The starting design is a 64-residue minibinder that lays three β-strands against the alkaline phosphatase synthesis transcriptional regulatory protein PhoP, from unclassified Phycisphaerae. All structures and binding outcomes described here are computed, not measured.

Target sequence: MKRILICDDERHVIEGLRFLLRGPERVIVTAADGVEGQQRFTDQTPDLLITDVMMPRMSGLELVAWVRRQPRLTGLPIVILTAKGQAQDAEAAQNMWGAVVMAKPFDPNQLRERVAAMLEGAPCAAAKSR

Starting binder sequence: SPEYYDFRYWIFFDEEDGIAALLLWRRDKRTGDAELYRVVPIPIVDVAEARRRLLARAEELKRQ

Predicted structure:
Amino acid sequence: MKRILICDDERHVIEGLRFLLRGPERVIVTAADGVEGQQRFTDQTPDLLITDVMMPRMSGLELVAWVRRQPRLTGLPIVILTAKGQAQDAEAAQNMWGAVVMAKPFDPNQLRERVAAMLEGAPCAAAKSR
Amino acid sequence: SPEYYDFRYWIFFDEEDGIAALLLWRRDKRTGDAELYRVVPIPIVDVAEARRRLLARAEELKRQ
Repeated sequence: MKRILICDDERHVIEGLRFLLRGPERVIVTAADGVEGQQRFTDQTPDLLITDVMMPRMSGLELVAWVRRQPRLTGLPIVILTAKGQAQDAEAAQNMWGAVVMAKPFDPNQLRERVAAMLEGAPCAAAKSR
Repeated sequence: SPEYYDFRYWIFFDEEDGIAALLLWRRDKRTGDAELYRVVPIPIVDVAEARRRLLARAEELKRQ
């Protein structure tokens, strides 16, 4: 059973991601901003975080930084959904935080394939990610 | 309004669950900001018909 946390303040994005990522061995949990996202981590640590960048109260980048400051979460798979024109921020997020970045609008098949691969990340994932 | 927005969409098929969906994105031409504007799921009775219905729905939604 894999727990996916989705943080986005847009209801249609939440609904779309819930639909795309549904499965019998998955639990989808949502948050409308980074502060709710932190609470979801306290409630129960997810197996994967998907977050938008722009959210009220706490941005997705601030949430990712908070997650990565916790030693037990350095290996947590993270997908950041970013707007067009943020390529430099995206490259920096990958390098600094070890997060996968996907630009919006994203291909739903690409998202599903990437999430499946990240959730299936076995002990040999480092060789596969190279 | 079409003069301020571009639209982009995918039609997604999940044949294991028998569901197809239109994911319609809208981008503001002036800022480059994109949002997932609508998600329209339908059952797959026939793949060609599901595709046709979702394409028609996309054109309807673009007019809004």

The binder's Trp10 and Trp25 lie against the target loop around Pro105 and Phe106. Its Phe12, Ile19, Ala21 and Pro41 surround the target's helical Phe19, while its Leu23 meets target Leu20 and Pro108. Along the third strand, binder Leu36, Tyr37 and Val39 follow target His12, Val13 and Gly16. Binder Asp14 and Asp17 form salt bridges with target Arg22, and Asp14 also pairs with target Arg112.

## Round 1

Y37H+P41Y gives a predicted loss in binding. In the starting design, binder Tyr37 makes a backbone hydrogen bond to target His12, and Pro41 rests on target Phe19. The variant cannot be placed reliably, so it is unclear whether the smaller ring at 37 or the bulkier one at 41 is responsible.

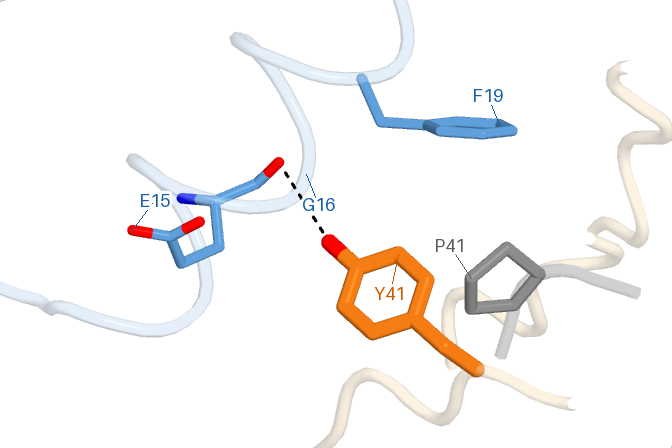
P41Y near target Glu15, Gly16 and Phe19, with the old side chain in gray, the new one in orange and target residues in blue. Here and below, any dashes link polar atoms that lie close in one sampled model; the text counts only contacts that most of the models share.

## Round 2

With W25I+V39I, the modelled interface deteriorates. Binder Trp25 spans target Lys104, Pro105 and Phe106, and Val39 sits over target Gly16. The variant's position is uncertain, but isoleucine may cover the loop less well than a broad indole, or crowd the helix at 39.

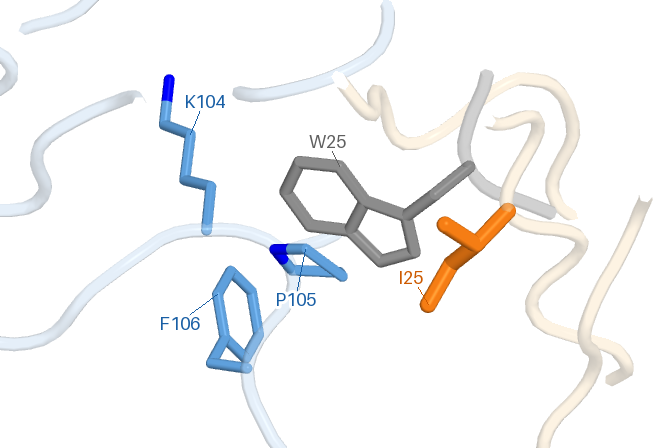
W25I beside target Lys104, Pro105 and Phe106.

## Round 3

A34Y+L36V leaves predicted binding about level, and the starting design remains the current lead. Binder Tyr34 lies against target Pro105, which alanine only grazed, and Val36 keeps leucine's contacts with target His12 and Val13. Binder Leu23 loses its packing with target Leu20, possibly offsetting the added contact.

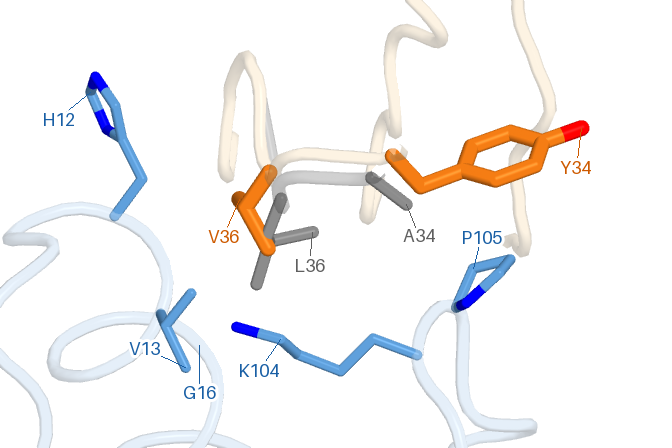
L36V and A34Y with target His12, Val13, Gly16, Lys104 and Pro105.

## Round 4

L23D+P41N is predicted to diminish binding sharply, and no dependable pose emerges. Binder Leu23 contacts target Leu20 and Pro108, and Pro41 contacts target Phe19. Both replacements bring polar groups to nonpolar surfaces, where shedding water is probably costly.

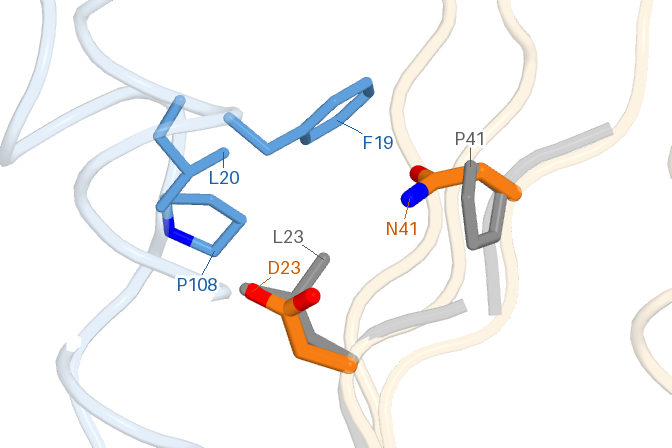
L23D and P41N, overlaid on the earlier pose, near target Phe19, Leu20 and Pro108.

## Round 5

A large predicted loss follows D17G+L23K. Glycine removes the binder loop's salt bridge to target Arg22, while lysine introduces a charge where leucine met target Leu20 and Pro108. Either could explain why the variant finds no clear placement.

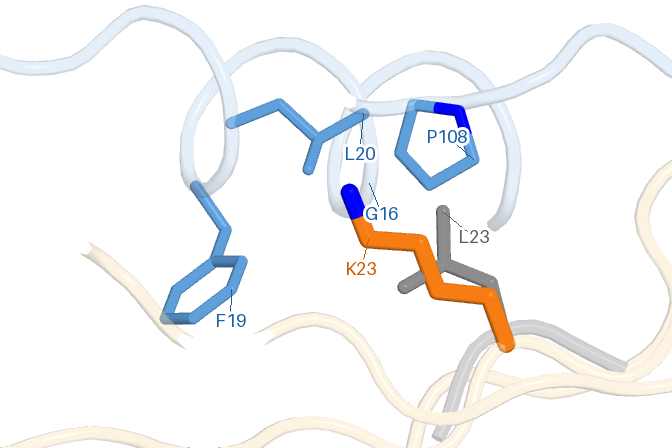
L23K, overlaid on the earlier pose, near target Gly16, Phe19, Leu20 and Pro108.

## Round 6

I19V+W25I weakens the modelled interface, leaving its geometry uncertain. Both changes shrink hydrophobic binder side chains, one against target Phe19 and the other against target Lys104, Pro105 and Phe106. W25I recurs from round 2, which casts suspicion on it without isolating its effect.

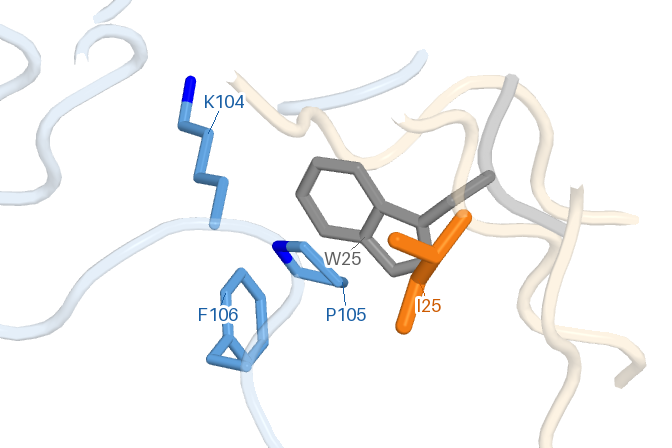
W25I next to target Lys104, Pro105 and Phe106.

## Round 7

W10P+R57K is predicted to diminish binding. Binder Trp10 covers the target from Pro105 to Pro108, whereas Arg57, in the binder's helix, has no lasting target contact. Proline gives up the aromatic surface and a backbone hydrogen-bond donor, which could disturb the strand, though the variant has no reliable pose to confirm this.

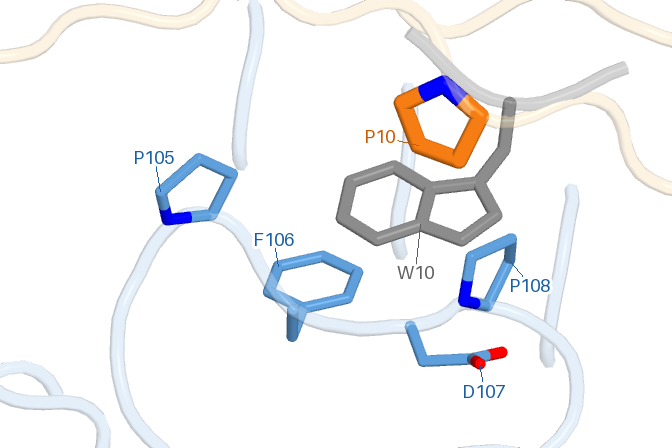
W10P beside target Pro105, Phe106, Asp107 and Pro108.

## Round 8

With R8E+Y37Q, the modelled interface improves, and this variant becomes the current lead. Binder Glu8 only brushes target Pro105, as arginine did, and Gln37 retains the backbone hydrogen bond to target His12, so these contacts do not explain the gain.

The differences lie elsewhere. Binder Trp10 gains a hydrogen bond to the backbone of target Phe106 and leaves target Pro105, which Ala34 now contacts. Binder Leu23 draws back from target Leu20 and Pro108. The sheet may sit slightly differently, but neither change can be credited alone.

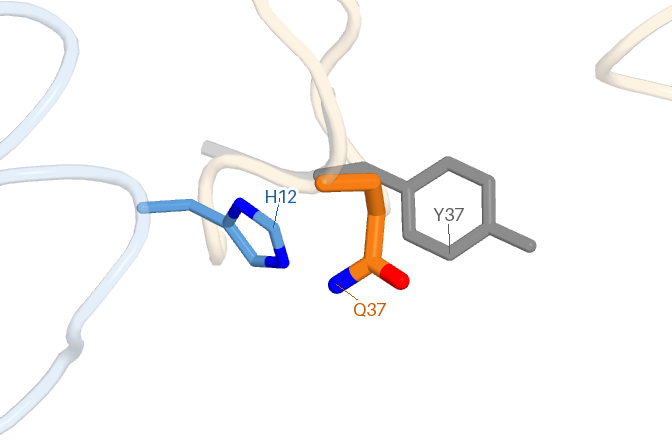
Y37Q beside target His12.

## Round 9

F12L+L23K brings a large predicted loss, with no trustworthy placement. In the current lead, binder Phe12 nestles among target Phe19, Leu20, Pro108, Asn109 and Arg112, and leucine probably fills this space less completely. Binder Leu23 now only skims target Leu20, but a charge may still be unwelcome there.

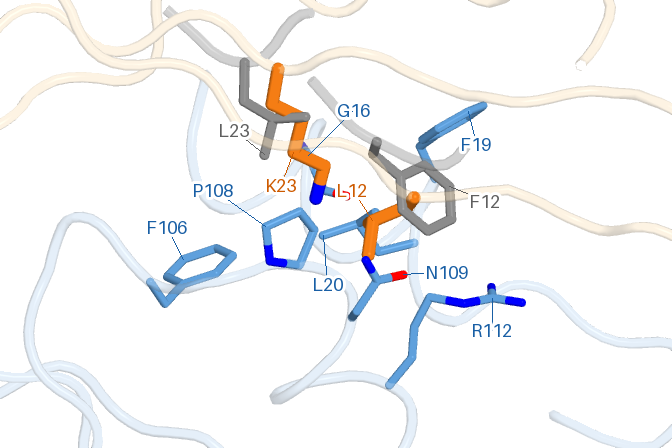
F12L and L23K, overlaid on the earlier pose, near target Phe19, Leu20, Pro108 and Arg112.

## Round 10

The modelled interface deteriorates severely with W10H+W25I. The two binder tryptophans together cover the target from Lys104 to Pro108, with Trp10 hydrogen-bonding to the Phe106 backbone. The variant's pose is unresolved, plausibly because both smaller side chains leave much of this stretch uncovered.

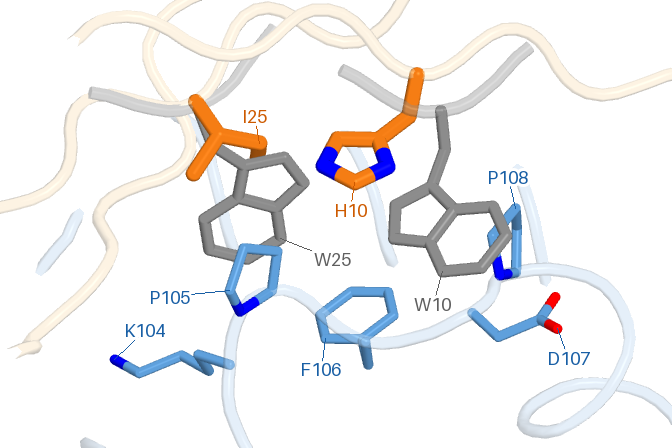
W10H and W25I, overlaid on the earlier pose, along target Lys104 to Pro108.

## Round 11

F12I+D33F yields a predicted loss. Binder Ile12 still reaches target Phe19 and Pro108 but misses Leu20, Asn109 and Arg112, which the phenyl ring contacted. Binder Phe33 does not maintain aspartate's contact with target Ala83, and Trp10 loses its hydrogen bond to target Phe106. The thinner packing at both changed positions may contribute.

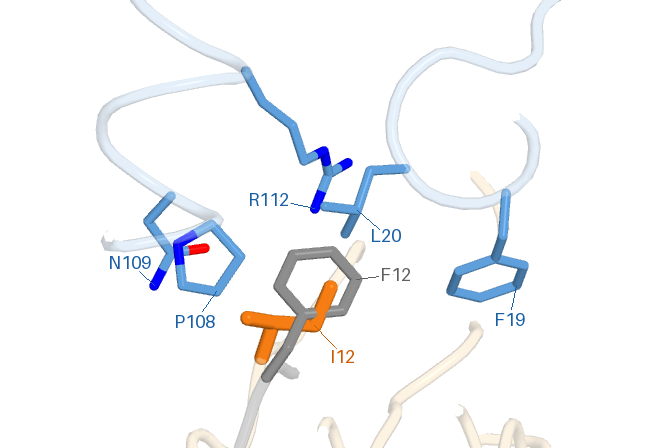
F12I among target Phe19, Leu20, Pro108, Asn109 and Arg112.

## Round 12

A21P+L23V is predicted to diminish binding greatly. Binder Ala21 sits against target Phe19, and Leu23 lightly touches target Leu20. Proline could distort the second strand, and valine shortens the reach at 23, but no credible pose is available to distinguish these explanations.

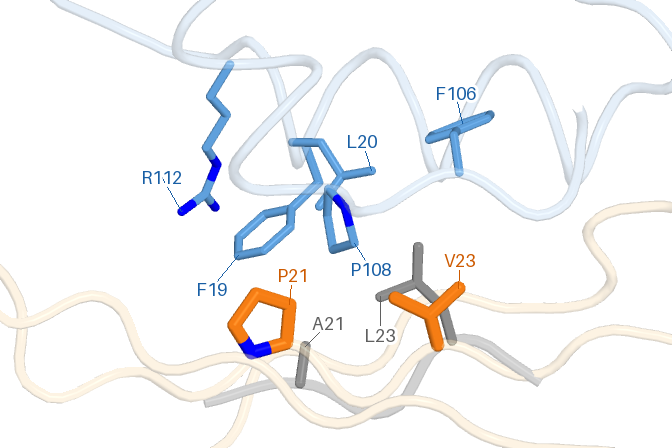
A21P and L23V near target Phe19, Leu20, Phe106, Pro108 and Arg112.

## Round 13

W10Y+P41R is predicted to boost binding, and both changes enter the current lead. Binder Tyr10 lacks tryptophan's hydrogen bond but contacts the whole target stretch from Pro105 to Pro108. Binder Arg41 keeps proline's contact with target Phe19 and adds a salt bridge to target Glu15, a pairing suited to its long stem and charged tip.

Binder Val39 also gains contact with target Glu15, while Asp14 loses its bridge to target Arg112. The new contacts presumably outweigh those lost, though each change's share is unknown.

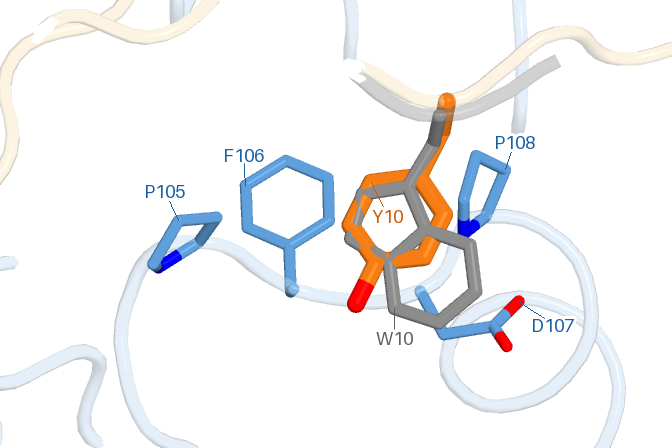
W10Y against target Pro105, Phe106, Asp107 and Pro108.

## Round 14

Y10K+W25I produces a steep predicted loss and an indeterminate pose. It removes both binder rings lying along target Lys104 to Pro108. A flexible, charged lysine and a compact isoleucine probably match the target's proline and phenylalanine rings poorly.

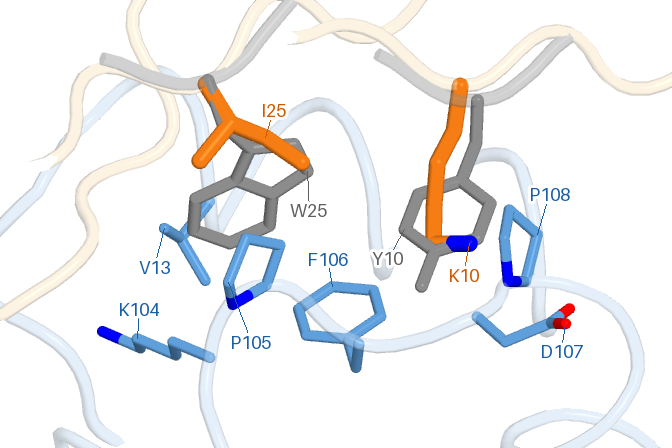
Y10K and W25I, overlaid on the earlier pose, near target Val13 and Lys104 to Pro108.

## Round 15

Under Y10M+W25Q, the modelled interface deteriorates markedly. The same binder rings give way to flexible, uncharged side chains, and again the variant cannot be positioned with confidence. This suggests that the surface around target Pro105 and Phe106 favors flat aromatic partners, beyond simply avoiding charge.

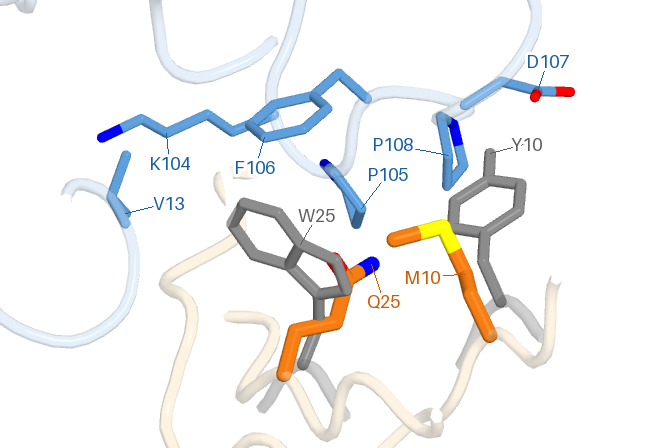
Y10M and W25Q, overlaid on the earlier pose, near target Val13 and Lys104 to Pro108.

## Round 16

D28S+A34I delivers a predicted gain and becomes the current lead. Binder Ile34 keeps alanine's contact with target Pro105 and extends to target Ala83, while neither aspartate nor serine at 28 engages the target consistently. A branched hydrophobic group may bridge these nonpolar residues better than the tyrosine of round 3, which packed only against Pro105. An indirect contribution from D28S remains possible.

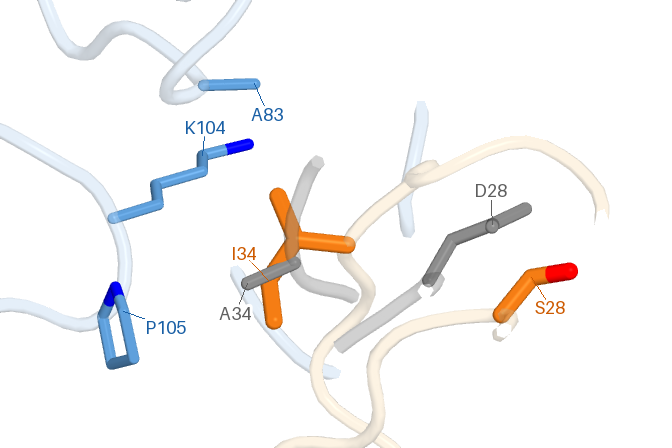
A34I and D28S with target Ala83, Lys104 and Pro105.

## Round 17

Predicted binding falls steeply with L36N+R41H, and the variant has no settled pose. Asparagine puts a polar amide where binder Leu36 met target His12 and Val13. Histidine, shorter than arginine and mostly neutral, is unlikely to preserve the salt bridge to target Glu15.

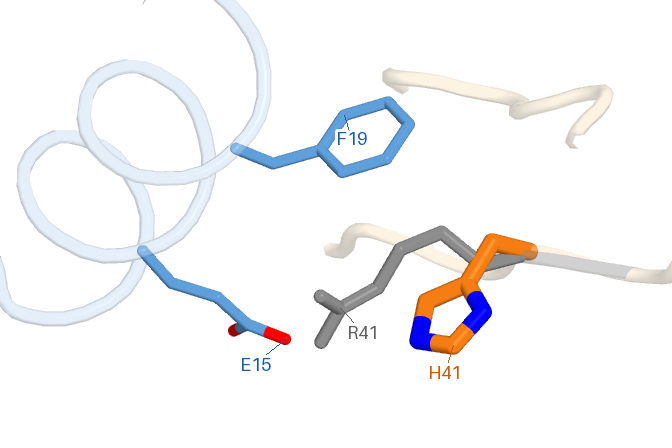
R41H, overlaid on the earlier pose, near target Glu15 and Phe19.

## Round 18

Y10F+D14V results in a large predicted loss. Phenylalanine retains the binder's ring beside target Pro105 to Pro108 but drops the hydroxyl, and valine eliminates the salt bridge from binder Asp14 to target Arg22. With no reliable pose, the roles of the hydroxyl and the charge cannot be separated.

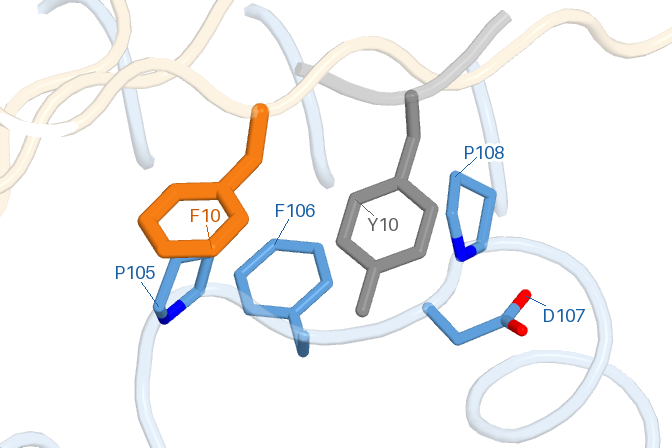
Y10F, overlaid on the earlier pose, beside target Pro105, Phe106, Asp107 and Pro108.

## The final design

The best design overall is the round 16 variant, carrying R8E+W10Y+D28S+A34I+Y37Q+P41R. Its interface is modelled with confidence, and it is predicted to bind far better than the starting design.

Final binder sequence: SPEYYDFEYYIFFDEEDGIAALLLWRRSKRTGDIELQRVVRIPIVDVAEARRRLLARAEELKRQ

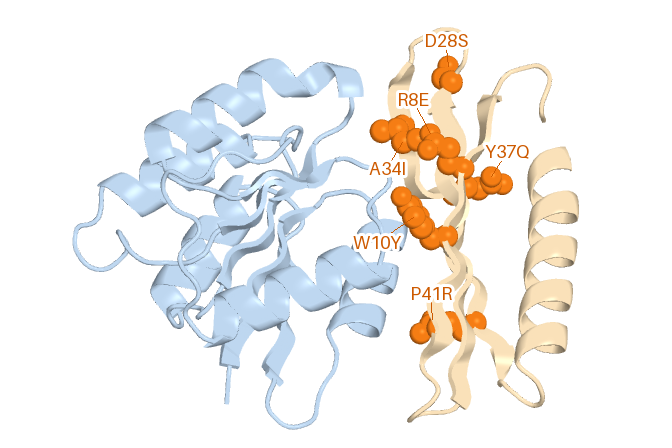
The whole final complex, with the target in pale blue, the binder in pale orange and side chains that differ from the start as orange spheres.

## What the target favors

Because every round paired its changes, these preferences are inferences. Along target Lys104 to Pro108, the predictions favor large aromatics: tyrosine or tryptophan at binder position 10 and tryptophan at 25. They also favor phenylalanine at 12, between target Phe19 and Pro108, with Ile19 and Ala21 retained against target Phe19. Aliphatic side chains suit binder position 34, where isoleucine joins target Ala83 and Pro105, and position 36, where leucine or valine meets target His12 and Val13.

Around this hydrophobic center, the predictions favor binder Asp14 and Asp17 opposite target Arg22, and Arg41 opposite target Glu15. Binder Gln37 preserves the backbone hydrogen bond to target His12, and Glu8 ends up against target Pro105. Binder Glu35 remains close to the like-charged target Glu10, a possible repulsion left untested.

The predictions disfavor stripping the rings from binder positions 10, 12 and 25, putting proline at 10 or 21, making 36 polar, or removing the charges at 14, 17 and 41. They also argue for keeping binder Leu23: although its direct contact fades, every variant that replaces it shows a large predicted loss.